The target is the transcription modulator YdgT from Salmonella paratyphi A.

Target sequence: MTVQDYLLKFRKISSLESLEKLFDHLNYTLTDDMDIVNMYRAADHRRAELVSGGRLFDVGQVPQSVWRYVQ

Starting antibody Fv, each chain numbered sequentially: VH: QITLKESGPTLVKPTQTLTLTCTFSGFSLSLSTVRFSWIRQPPGKALEWLASIFSADQKHYNPSLKSRLTVTKDTSKNQVVLTMTNMDPVDTATYYCARNKHFEFAYWGQGTLVTVSS VL: DIQMTQSPSSLSTSVGDRVTITCRASQDISDILAWYQQKPGKAPKLLIYDASKLQSGVASRFSGSGSGTDFTFTISSLQPEDVATYFCQQGLSRHYTFGQGTKLEIK

Modelled complex:
């Protein structure tokens, strides 16, 4: 699955708490290294969206100013 | 700012168990998107990854050392603990605690040298 | 596990020279590669991540390139403070592995 595919899964979630539960589940269950990498990147993208009041950004278009709020 | 500091004994005898603690500040483990890793470096040799622990208590270990390693966390104390059993002189190294976001280690402790000798 | 082969093992060159260090992965790691600088008695410092992205606060004379299995680290004009050992590291697998390092010295 691609970064975009995982991002669409994470976009069904509206809170950081629920996002982290899905992230932890996928982190336990995924075994393919590239699927894991793509999932991690999508999760970070969605964390950035949620800390921006739920504003949606295209992949690669998260403003640098937003990344300071994603640890 | 984000800081990490290793603590524990600097000298252990062969067969003893090493316990190292990483104390951190500047972020929380409870909602962290990052994970902690233990990495060691024998004098003059390459870095060797030992273990990682995630915010949800998921753990990964170096397969060659897995039977000897345990990593745990204490969120209330901002600590991550490494236990390594049956220490041997070849385990003499500087032990680092590091925070990795996913793929790389942007934050390192200063390291602690652990010498294993009689 | 993914083995990281780094070359050369040591390098001696002059201030102002261009320095090139290579790293090869035993399998395709995409762009999931980092470069570190380590000075004696200190922890490694992250310089480059995702093969080519410069870490915040790192001087622009440092750069990286490559994808797949072959990666290059470059110092465009060597400075005296760049005397250190340099390592690559793959992050594709959650069993992280490091290159053996390149010791960089000034003539």
């Amino acid at each position: 699955m691609t970064v975009q595919d995982y991002l669409l899964k994470f976009r069904k979630i509206s809170s950081l708490e629920s996002l982290e539960k899905l992230f932890d589940h996928l982190n336990y269950t995924l075994t393919d290294d590239m699927d894991i990498v793509n999932m991690y990147r999508a999760a970070d993208h969605r964390r950035a969206e949620l800390v921006s009041g739920g504003r949606l950004f295209d992949v690669g278009q998260v403003p640098q100013s937003v990344w300071r709020y994603v640890q | 700012q984000i800081t990490l500091k290793e603590s524990g004994p600097t000298l252990v005898k062969p067969t003893q168990t090493l316990t190292l603690t990483c104390t951190f500040s500047g972020f929380s483990l409870s909602l962290s998107t990052v994970r902690f890793s233990w990495i060691r470096q024998p004098p003059g040799k390459a870095l060797e990854w030992l273990a990682s622990i995630f915010s949800a208590d998921q753990k990964h270990y170096n397969p060659s050392l897995k039977s000897r390693l345990t990593v745990t966390k204490d969120t209330s104390k901002n600590q991550v603990v490494l236990t390594m059993t049956n220490m041997d002189p070849v385990d003499t190294a500087t032990y680092y605690c590091a925070r990795n976001k996913h793929f790389e280690f942007a934050y390192w402790g200063q390291g602690t040298l652990v010498t294993v000798s009689s | 596990d993914i083995q990281m082969t780094q070359s050369p093992s040591s390098l001696s060159t002059s201030v102002g020279d261009r320095v090139t260090i290579t790293c090869r992965a035993s399998q395709d790691i995409s762009d999931i590669l980092a470069w570190y600088q380590q000075k004696p008695g200190k922890a490694p410092k992250l310089l480059i991540y995702d093969a080519s992205k410069l870490q915040s606060g790192v001087a622009s004379r440092f750069s990286g390139s490559g994808s797949g299995t072959d990666f290059t680290f470059t110092i465009s004009s060597l400075q005296p403070e760049d005397v250190a050992t340099y390592f690559c590291q793959q992050g594709l697998s959650r069993h992280y592995t490091f290159g053996q390092g390149t010791k960089l010295e000034i003539k």

All structures and binding outcomes here were computed by a model, and none was measured.

The first candidate changed H:Arg35 to Asn in CDR-H1 (H: and L: mark the heavy and light chains; unprefixed residues are the target's). The arginine had only grazed Phe23 and Tyr40. The candidate scored about level with the start, which remained the running best. The asparagine made no lasting contact, so the arginine probably offered little net benefit.

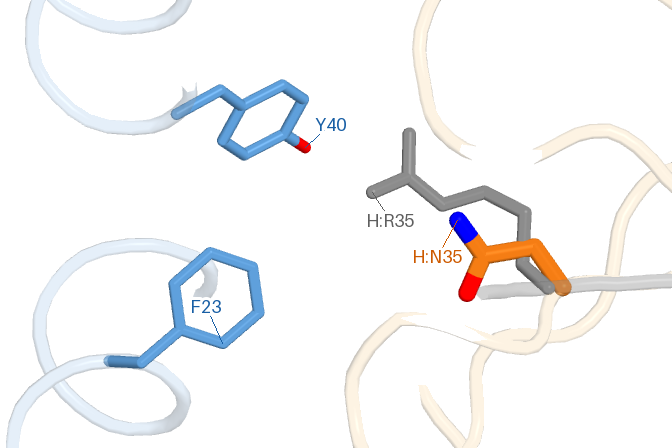
H:Arg35 to Asn near Phe23 and Tyr40, with the old side chain gray, the new one orange and target residues blue. Dashes in these pictures mark polar contacts in a single prediction; the text counts only contacts that most of the models share.

Candidate 2 combined H:Thr33 to Leu and H:Val34 to Tyr in CDR-H1 with H:Gln58 to Phe in CDR-H2. The threonine had rested against Arg47, the valine had brushed Gln71, and the glutamine had hydrogen-bonded to Asn27 while touching Tyr28. The calculation disfavored the set. H:Leu33 met Leu16 and Glu20, and H:Tyr34 bonded to the Tyr69 backbone. H:Phe58 still lay against Asn27 and Tyr28 but could not supply the amide's hydrogen bonds, one possible cost.

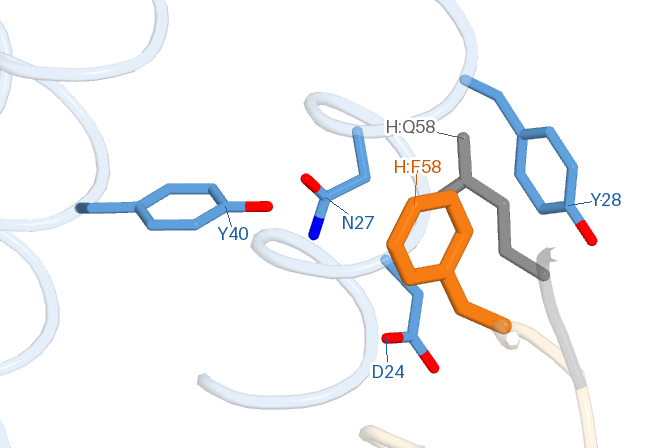
H:Gln58 to Phe, with Asp24, Asn27, Tyr28 and Tyr40.

Candidate 3 changed H:Ala106 to Leu, at a CDR-H3 position with no stable target contact. It scored below the running best. The leucine did not engage the target either, and although CDR-H1 gained contacts with Glu20 and Arg47, these do not explain the decline.

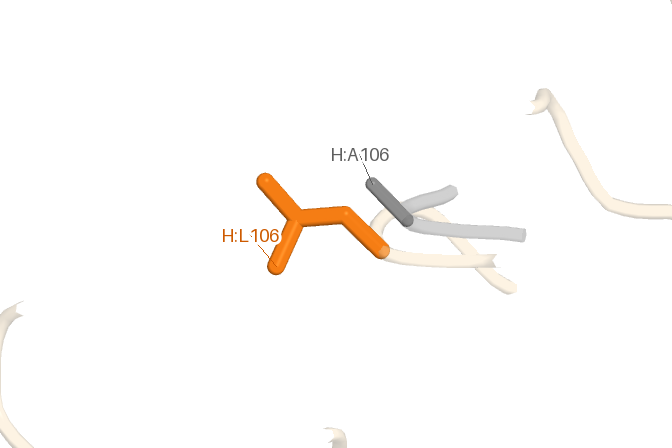
H:Ala106 to Leu, with no target residue near enough to draw.

In CDR-L3, candidate 4 changed L:Ser93 to Tyr, where the serine had just reached Asp33. It was predicted to bind far worse. The tyrosine lay against Asn27 and Tyr28, the antibody shifted on the target, and H:Phe54 and H:Gln58 lost contacts with Asn27. The large ring probably competed for the surface that CDR-H2 had used.

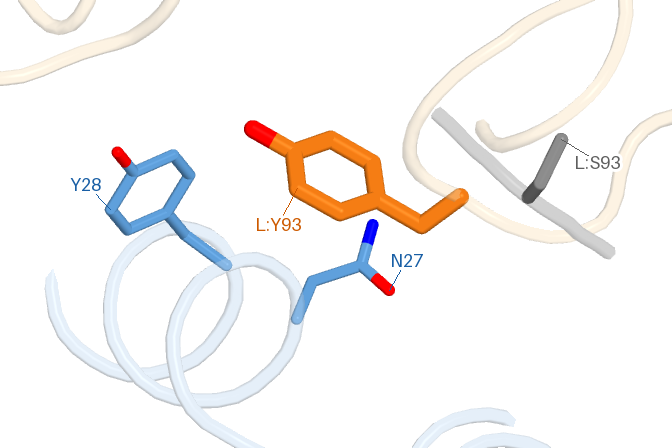
L:Ser93 to Tyr beside Asn27 and Tyr28, with the old binder overlaid on the new pose.

Candidate 5 brought together H:Gly26 to Leu in CDR-H1, H:Lys101 to Asn in CDR-H3 and L:Asp50 to Gln in CDR-L2. The glycine had made no steady contact, the lysine had skimmed Asp44, and the aspartate had formed a salt bridge with Arg41. The combination scored far below the running best. H:Leu26 found no partner, H:Asn101 touched Gln71, and L:Gln50 scarcely reached Arg41. Losing the charge pair is a plausible cause, though it was not tested alone.

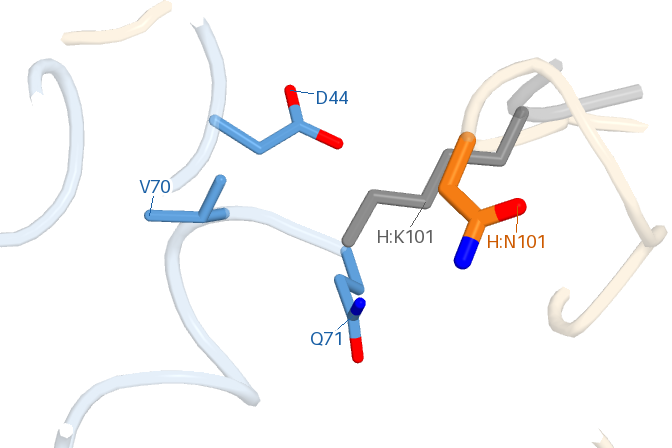
H:Lys101 to Asn, with Asp44, Val70 and Gln71.

Candidate 6 changed L:Ser93 to Lys, again at the fringe of Asp33. Predicted binding hardly moved. The lysine formed a salt bridge with Asp33, but H:Phe54 left Asn27 and L:Arg94 lost its hydrogen bond to Tyr40. Those losses, or the cost of stripping water from the charges, may have cancelled the gain.

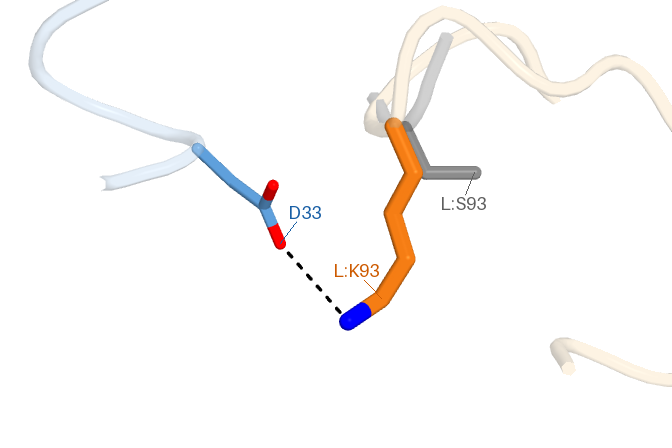
L:Ser93 to Lys beside Asp33.

Candidate 7 carried H:Thr33 to Ser, H:His102 to Ser in CDR-H3 and L:Ile32 to Val in CDR-L1. The threonine had touched Arg47 and the isoleucine Val37, while the histidine had lain against Tyr40 and hydrogen-bonded to Asp44. The calculation favored this candidate, and it became the running best. H:Ser33 hydrogen-bonded to Arg47 and touched Phe23, which H:Phe54 now reached too. H:Ser102 kept the Asp44 bond, and L:Val32 stayed on Val37. Smaller side chains may have let the loops settle against the target's helices, although no single edit can take the credit.

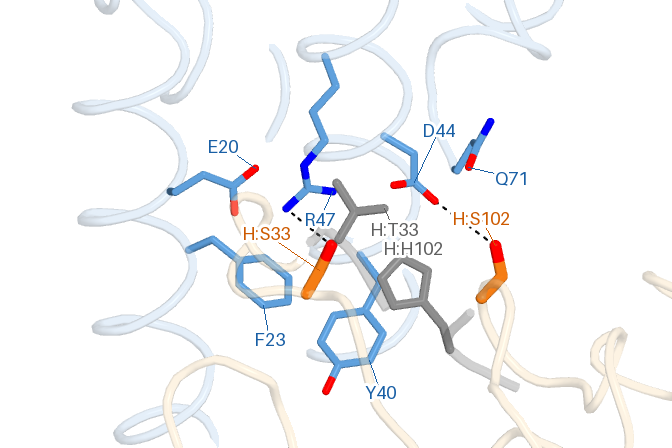
H:Thr33 to Ser and H:His102 to Ser, with Phe23, Tyr40, Asp44 and Arg47.

On this new background, candidate 8 changed L:Ser93 to Thr, where the serine still only brushed Asp33. It scored about the same as the running best. Threonine sat more firmly against Asp33, but an extra methyl group beside a carboxylate probably had little to offer.

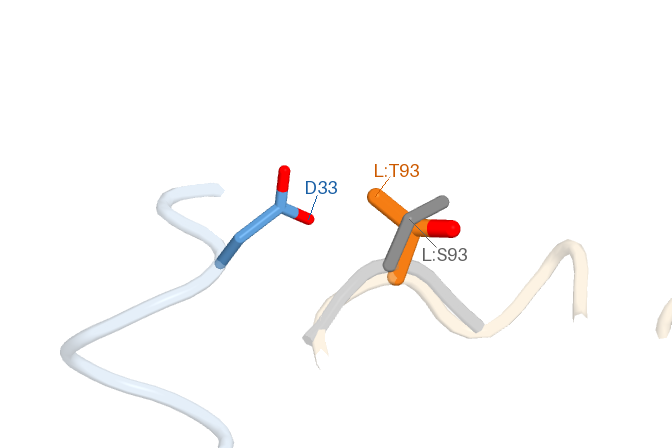
L:Ser93 to Thr beside Asp33.

Candidate 9 changed H:Phe27 to Ser in CDR-H1, removing a ring in marginal contact with Gln71. It was predicted to bind worse. The serine held no target contact, and the surroundings rearranged: H:Ile2 and H:Leu29 met Gln71, while H:Ser32 lost a hydrogen bond to Glu20 and H:Phe54 left Phe23. The ring may have helped shape its loop in this background.

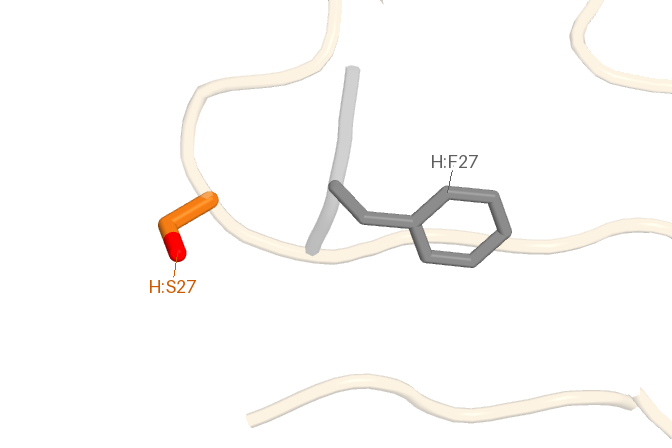
H:Phe27 to Ser, with the old binder overlaid on the new pose and no target residue near enough to draw.

Candidate 10 joined H:Phe27 to Asn, H:Phe54 to Met, H:Gln58 to Leu and H:Phe103 to Gln. H:Phe27 had grazed Gln71; H:Phe54 had covered Phe23, Asn27 and Tyr40; H:Gln58 had bonded to Asn27; and H:Phe103 in CDR-H3 had spanned Val37, Tyr40 and Arg41. The calculation showed no clear preference, and the edits were dropped. H:Asn27 had no steady partner, H:Met54 touched Phe23, Asp24 and Asn27, H:Leu58 lay against Asn27 and Tyr28, and H:Gln103 kept only Tyr40. New Gln71 contacts elsewhere may have compensated, but the contacts do not readily explain this tolerance.

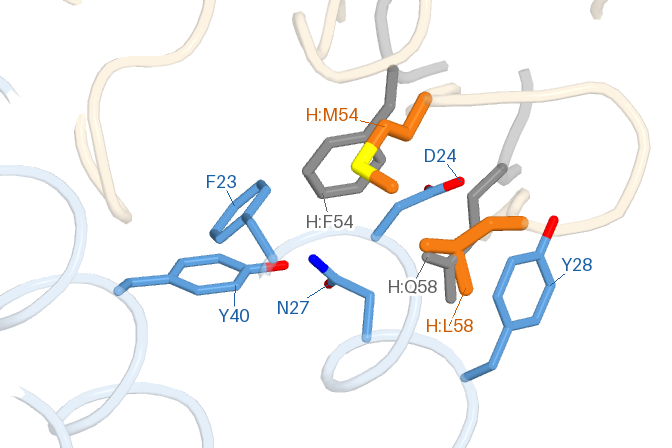
H:Phe54 to Met and H:Gln58 to Leu, with Phe23, Asp24, Asn27, Tyr28 and Tyr40.

Candidate 11 combined H:Ala56 to Ser in CDR-H2, H:Lys101 to Phe and L:Ser93 to Thr. The alanine had rested on Asp24, the lysine had lacked a stable partner, and the serine had skimmed Asp33. The result was roughly a tie with the running best. H:Ser56 hydrogen-bonded to Asp24, H:Phe101 reached Val70 and Gln71, and L:Thr93 touched Asp33. Losses elsewhere, including the contact between H:Phe54 and Phe23, possibly offset these gains.

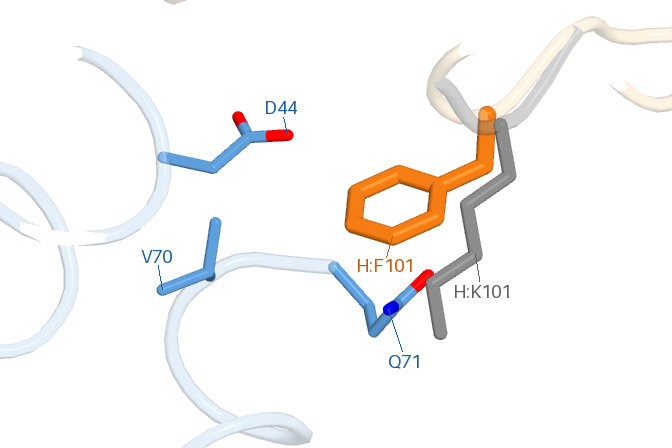
H:Lys101 to Phe, with Asp44, Val70 and Gln71.

Candidate 12 repeated H:Ala56 to Ser beside Asp24 and L:Ser93 to Thr near Asp33, adding H:Ala106 to Leu where the alanine had no lasting contact. Predicted binding was essentially unchanged. H:Ser56, L:Thr93 and H:Leu106 only brushed Asp24, Asp33 and Gln71 respectively, probably too lightly to matter.

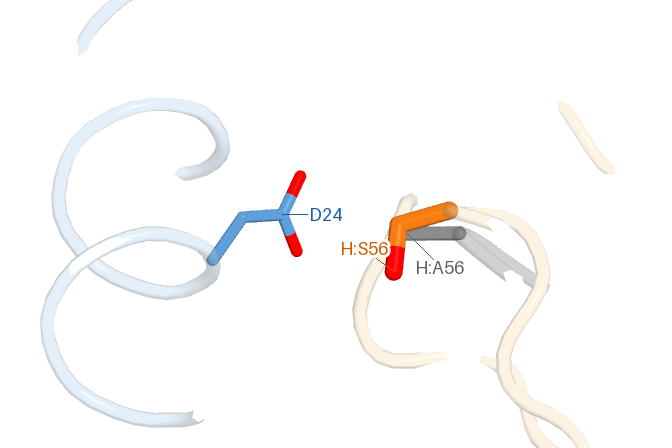
H:Ala56 to Ser beside Asp24.

Candidate 13 made the edits H:Ser33 to Asp, H:Lys101 to Gln and H:Ser102 to Asn. The serines had hydrogen-bonded to Arg47 and Asp44 respectively, and the lysine had been unengaged. The calculation strongly disfavored it. H:Asp33 gained a salt bridge with Arg47 but also sat close to Glu20 and Asp44. H:Gln101 stayed unengaged, and H:Asn102 kept the Asp44 bond while touching Tyr40. Repulsion among the carboxylates is a likely contributor, though the aspartate was not tested alone.

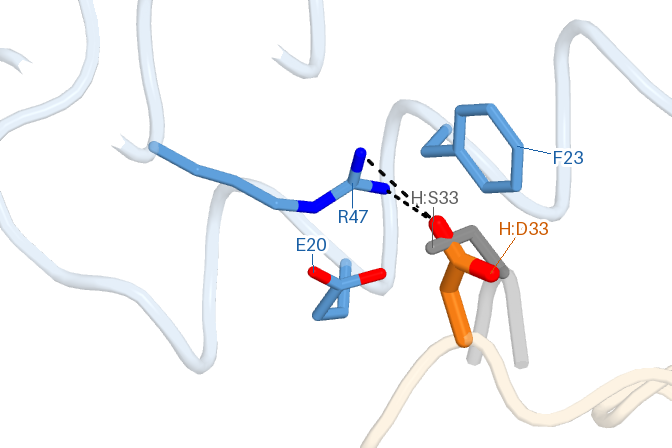
H:Ser33 to Asp, with Glu20, Phe23 and Arg47.

Candidate 14 grouped H:Arg35 to Gln, H:Phe54 to His, H:Ala56 to Ser and L:Ser93 to Thr. The arginine had leaned on Tyr40, the phenylalanine on Phe23, Asn27 and Tyr40, and the alanine on Asp24, while the serine had grazed Asp33. It scored below the running best. H:Gln35 lost contact and H:His54 retained only Phe23. H:Ser56 added a backbone hydrogen bond to Tyr28, and L:Thr93 changed little. The smaller, more polar ring may have covered this aromatic patch less well.

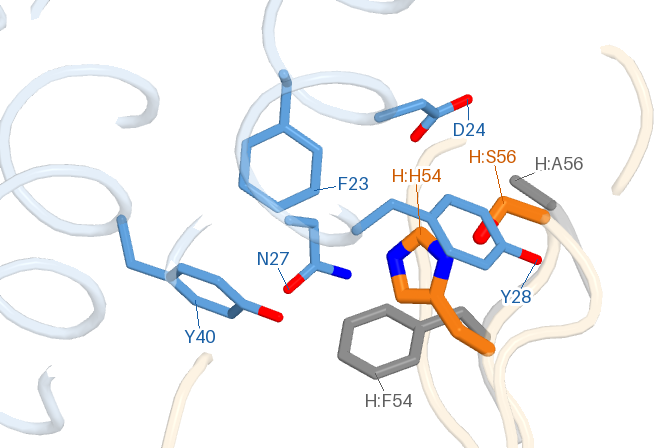
H:Phe54 to His and H:Ala56 to Ser, with Phe23, Asp24, Asn27, Tyr28 and Tyr40.

Candidate 15 carried H:Val34 to Ile, H:Ala56 to Ser, H:Lys101 to Phe and H:Ala106 to Leu. Of the old residues, only H:Ala56 had held a steady contact, with Asp24. The candidate scored slightly above the running best and replaced it. H:Phe101 nestled against Asp44, Trp67, Val70 and Gln71, and H:Leu106 also met Gln71. H:Ser56 stayed on Asp24, and H:Ile34 had no partner. The phenylalanine and leucine may have cooperated in covering the target's C-terminal end, since candidates 11 and 12 had each without the other and gained nothing, but the isoleucine could also have contributed.

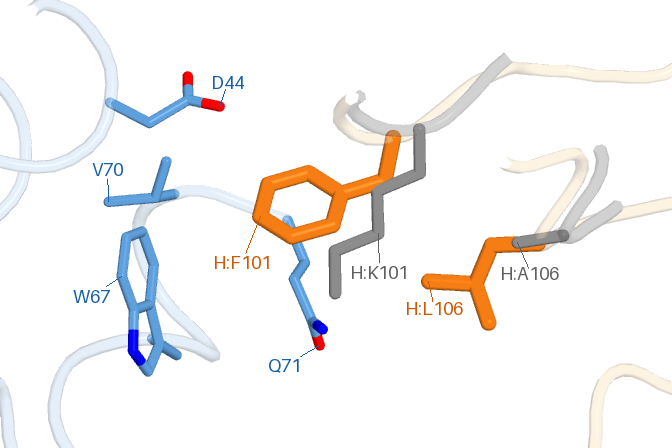
H:Lys101 to Phe and H:Ala106 to Leu, with Asp44, Trp67, Val70 and Gln71.

Candidate 16 combined H:Ser32 to Gly in CDR-H1, H:Phe101 to Tyr, H:Ser102 to His and H:Leu106 to Ala. H:Ser32 had hydrogen-bonded to Glu20 and Asp24, H:Ser102 had bonded to Asp44, and the other two had covered the C-terminal patch. It was predicted to bind worse. H:Gly32 kept only a backbone bond to Glu20. H:Tyr101 bonded to Asp44 and the Val70 backbone but left Trp67, H:His102 kept the Asp44 bond and touched Arg41, and H:Ala106 lost Gln71. The new polar contacts apparently did not repay what was given up.

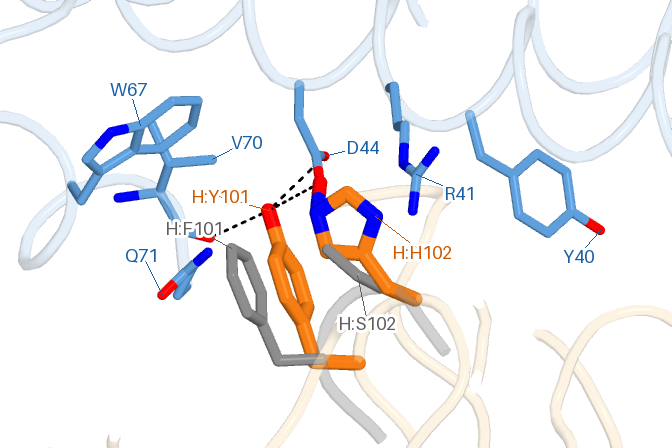
H:Phe101 to Tyr and H:Ser102 to His, with Arg41, Asp44, Trp67, Val70 and Gln71.

Candidate 17 changed only H:Arg35 to Gln, where the arginine had rested against Tyr40. It was favored by the calculation and became the running best. The glutamine made no stable contact, while H:Ser102 now touched Tyr40. Removing a bulky positive group, which had come close to Arg47 in candidates 5 and 6, may have eased crowding or repulsion. Any such benefit seemed to depend on context, since asparagine had been neutral in the starting design and glutamine had been part of disfavored candidate 14.

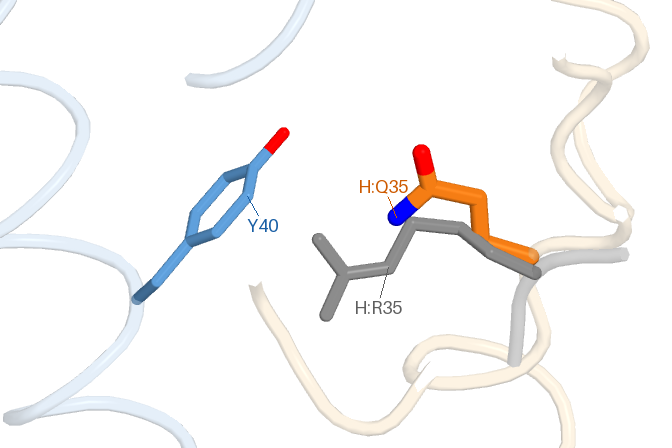
H:Arg35 to Gln beside Tyr40.

Candidate 18 joined H:Ser32 to Gly, H:Leu106 to Ala and L:Val32 to Ile. By now the serine only skimmed Glu20 and Arg47, while the leucine touched Gln71 and the valine Val37. The set scored below the running best. H:Gly32 bonded to Glu20 through its backbone and L:Ile32 kept Val37, but H:Ala106 lost Gln71 and H:Phe101 slipped off Trp67. Thinner C-terminal packing could explain both this result and candidate 16, although both also shared the glycine, which can loosen a loop.

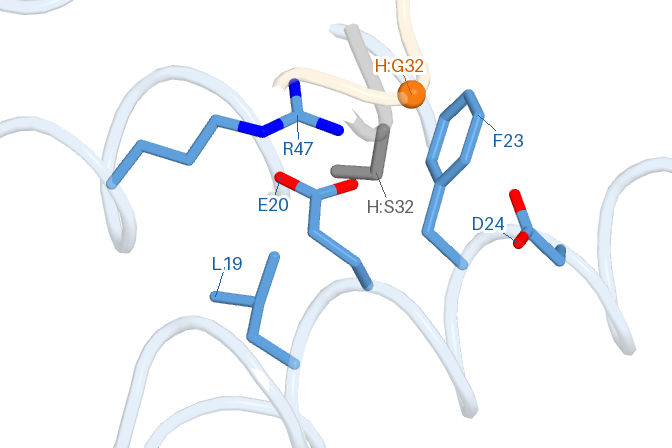
H:Ser32 to Gly, with Leu19, Glu20, Phe23, Asp24 and Arg47.

Candidate 19 combined H:Leu29 to Tyr and H:Ser32 to Phe in CDR-H1, H:Tyr107 to Ser in CDR-H3 and L:Arg94 to Asn in CDR-L3. The leucine had brushed Tyr69, and the serine Glu20 and Arg47. The tyrosine had bonded to the Gln71 backbone, and the arginine had bonded to Asn27 and touched Ile36. The candidate scored about level with the running best, which was kept. H:Phe32 lay against Leu16, Arg47, Val51 and Val70, and L:Asn94 bonded to Tyr40, but H:Tyr29 made only glancing contacts and H:Ser107 none that lasted. New packing may have balanced the lost interactions.

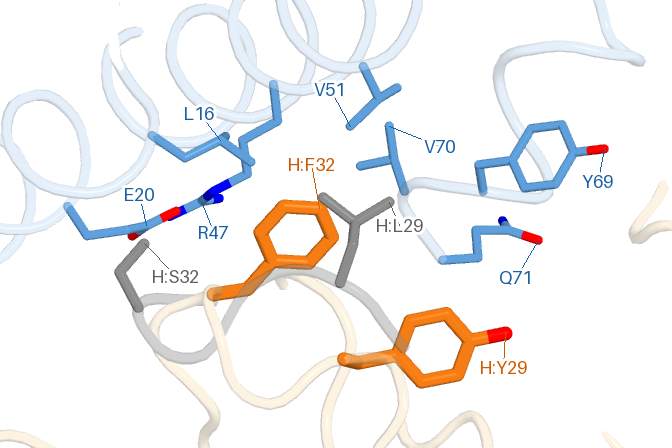
H:Ser32 to Phe and H:Leu29 to Tyr, with Leu16, Arg47, Val51, Tyr69 and Val70.

The overall best was candidate 17, predicted to bind far better than the start, with a confidently modelled interface. It carried H:Thr33 to Ser, H:Val34 to Ile, H:Arg35 to Gln, H:Ala56 to Ser, H:Lys101 to Phe, H:His102 to Ser, H:Ala106 to Leu and L:Ile32 to Val.

Final design: VH: QITLKESGPTLVKPTQTLTLTCTFSGFSLSLSSIQFSWIRQPPGKALEWLASIFSSDQKHYNPSLKSRLTVTKDTSKNQVVLTMTNMDPVDTATYYCARNFSFEFLYWGQGTLVTVSS VL: DIQMTQSPSSLSTSVGDRVTITCRASQDISDVLAWYQQKPGKAPKLLIYDASKLQSGVASRFSGSGSGTDFTFTISSLQPEDVATYFCQQGLSRHYTFGQGTKLEIK

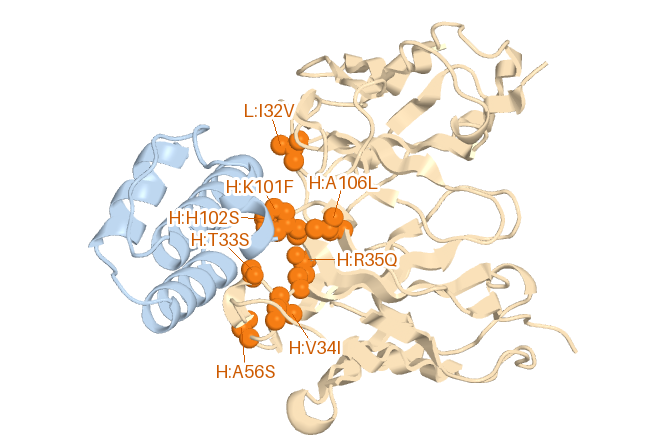
The whole final complex, with the target pale blue, the binder pale orange and side chains that differ from the start as orange spheres.

Against YdgT, the predictions favored hydrophobic packing flanked by well-matched polar groups. H:Phe54 covered Phe23, Asn27 and Tyr40, H:Phe103 covered Val37, Tyr40 and Arg41, and H:Phe101 with H:Leu106 extended the interface to Trp67, Val70 and Gln71. L:Val32 and L:Leu92 supplied aliphatic contact with Val37 and Met34. Around these, the best design offered hydrogen bonds to Asn27 from H:Gln58 and L:Arg94, and negative charge to Arg41 from L:Asp31 and L:Asp50. The calculation also preferred small hydroxyl side chains at H:33 and H:102 and, in the final background, a neutral amide at H:35.

The predictions argued against tyrosine at L:93 and a lone change to serine at H:27. Less certainly, because the edits came in groups, they argued against an acid at H:33 near Glu20 and Asp44, removing the charge at L:50, and trimming H:Leu106 once it reached Gln71.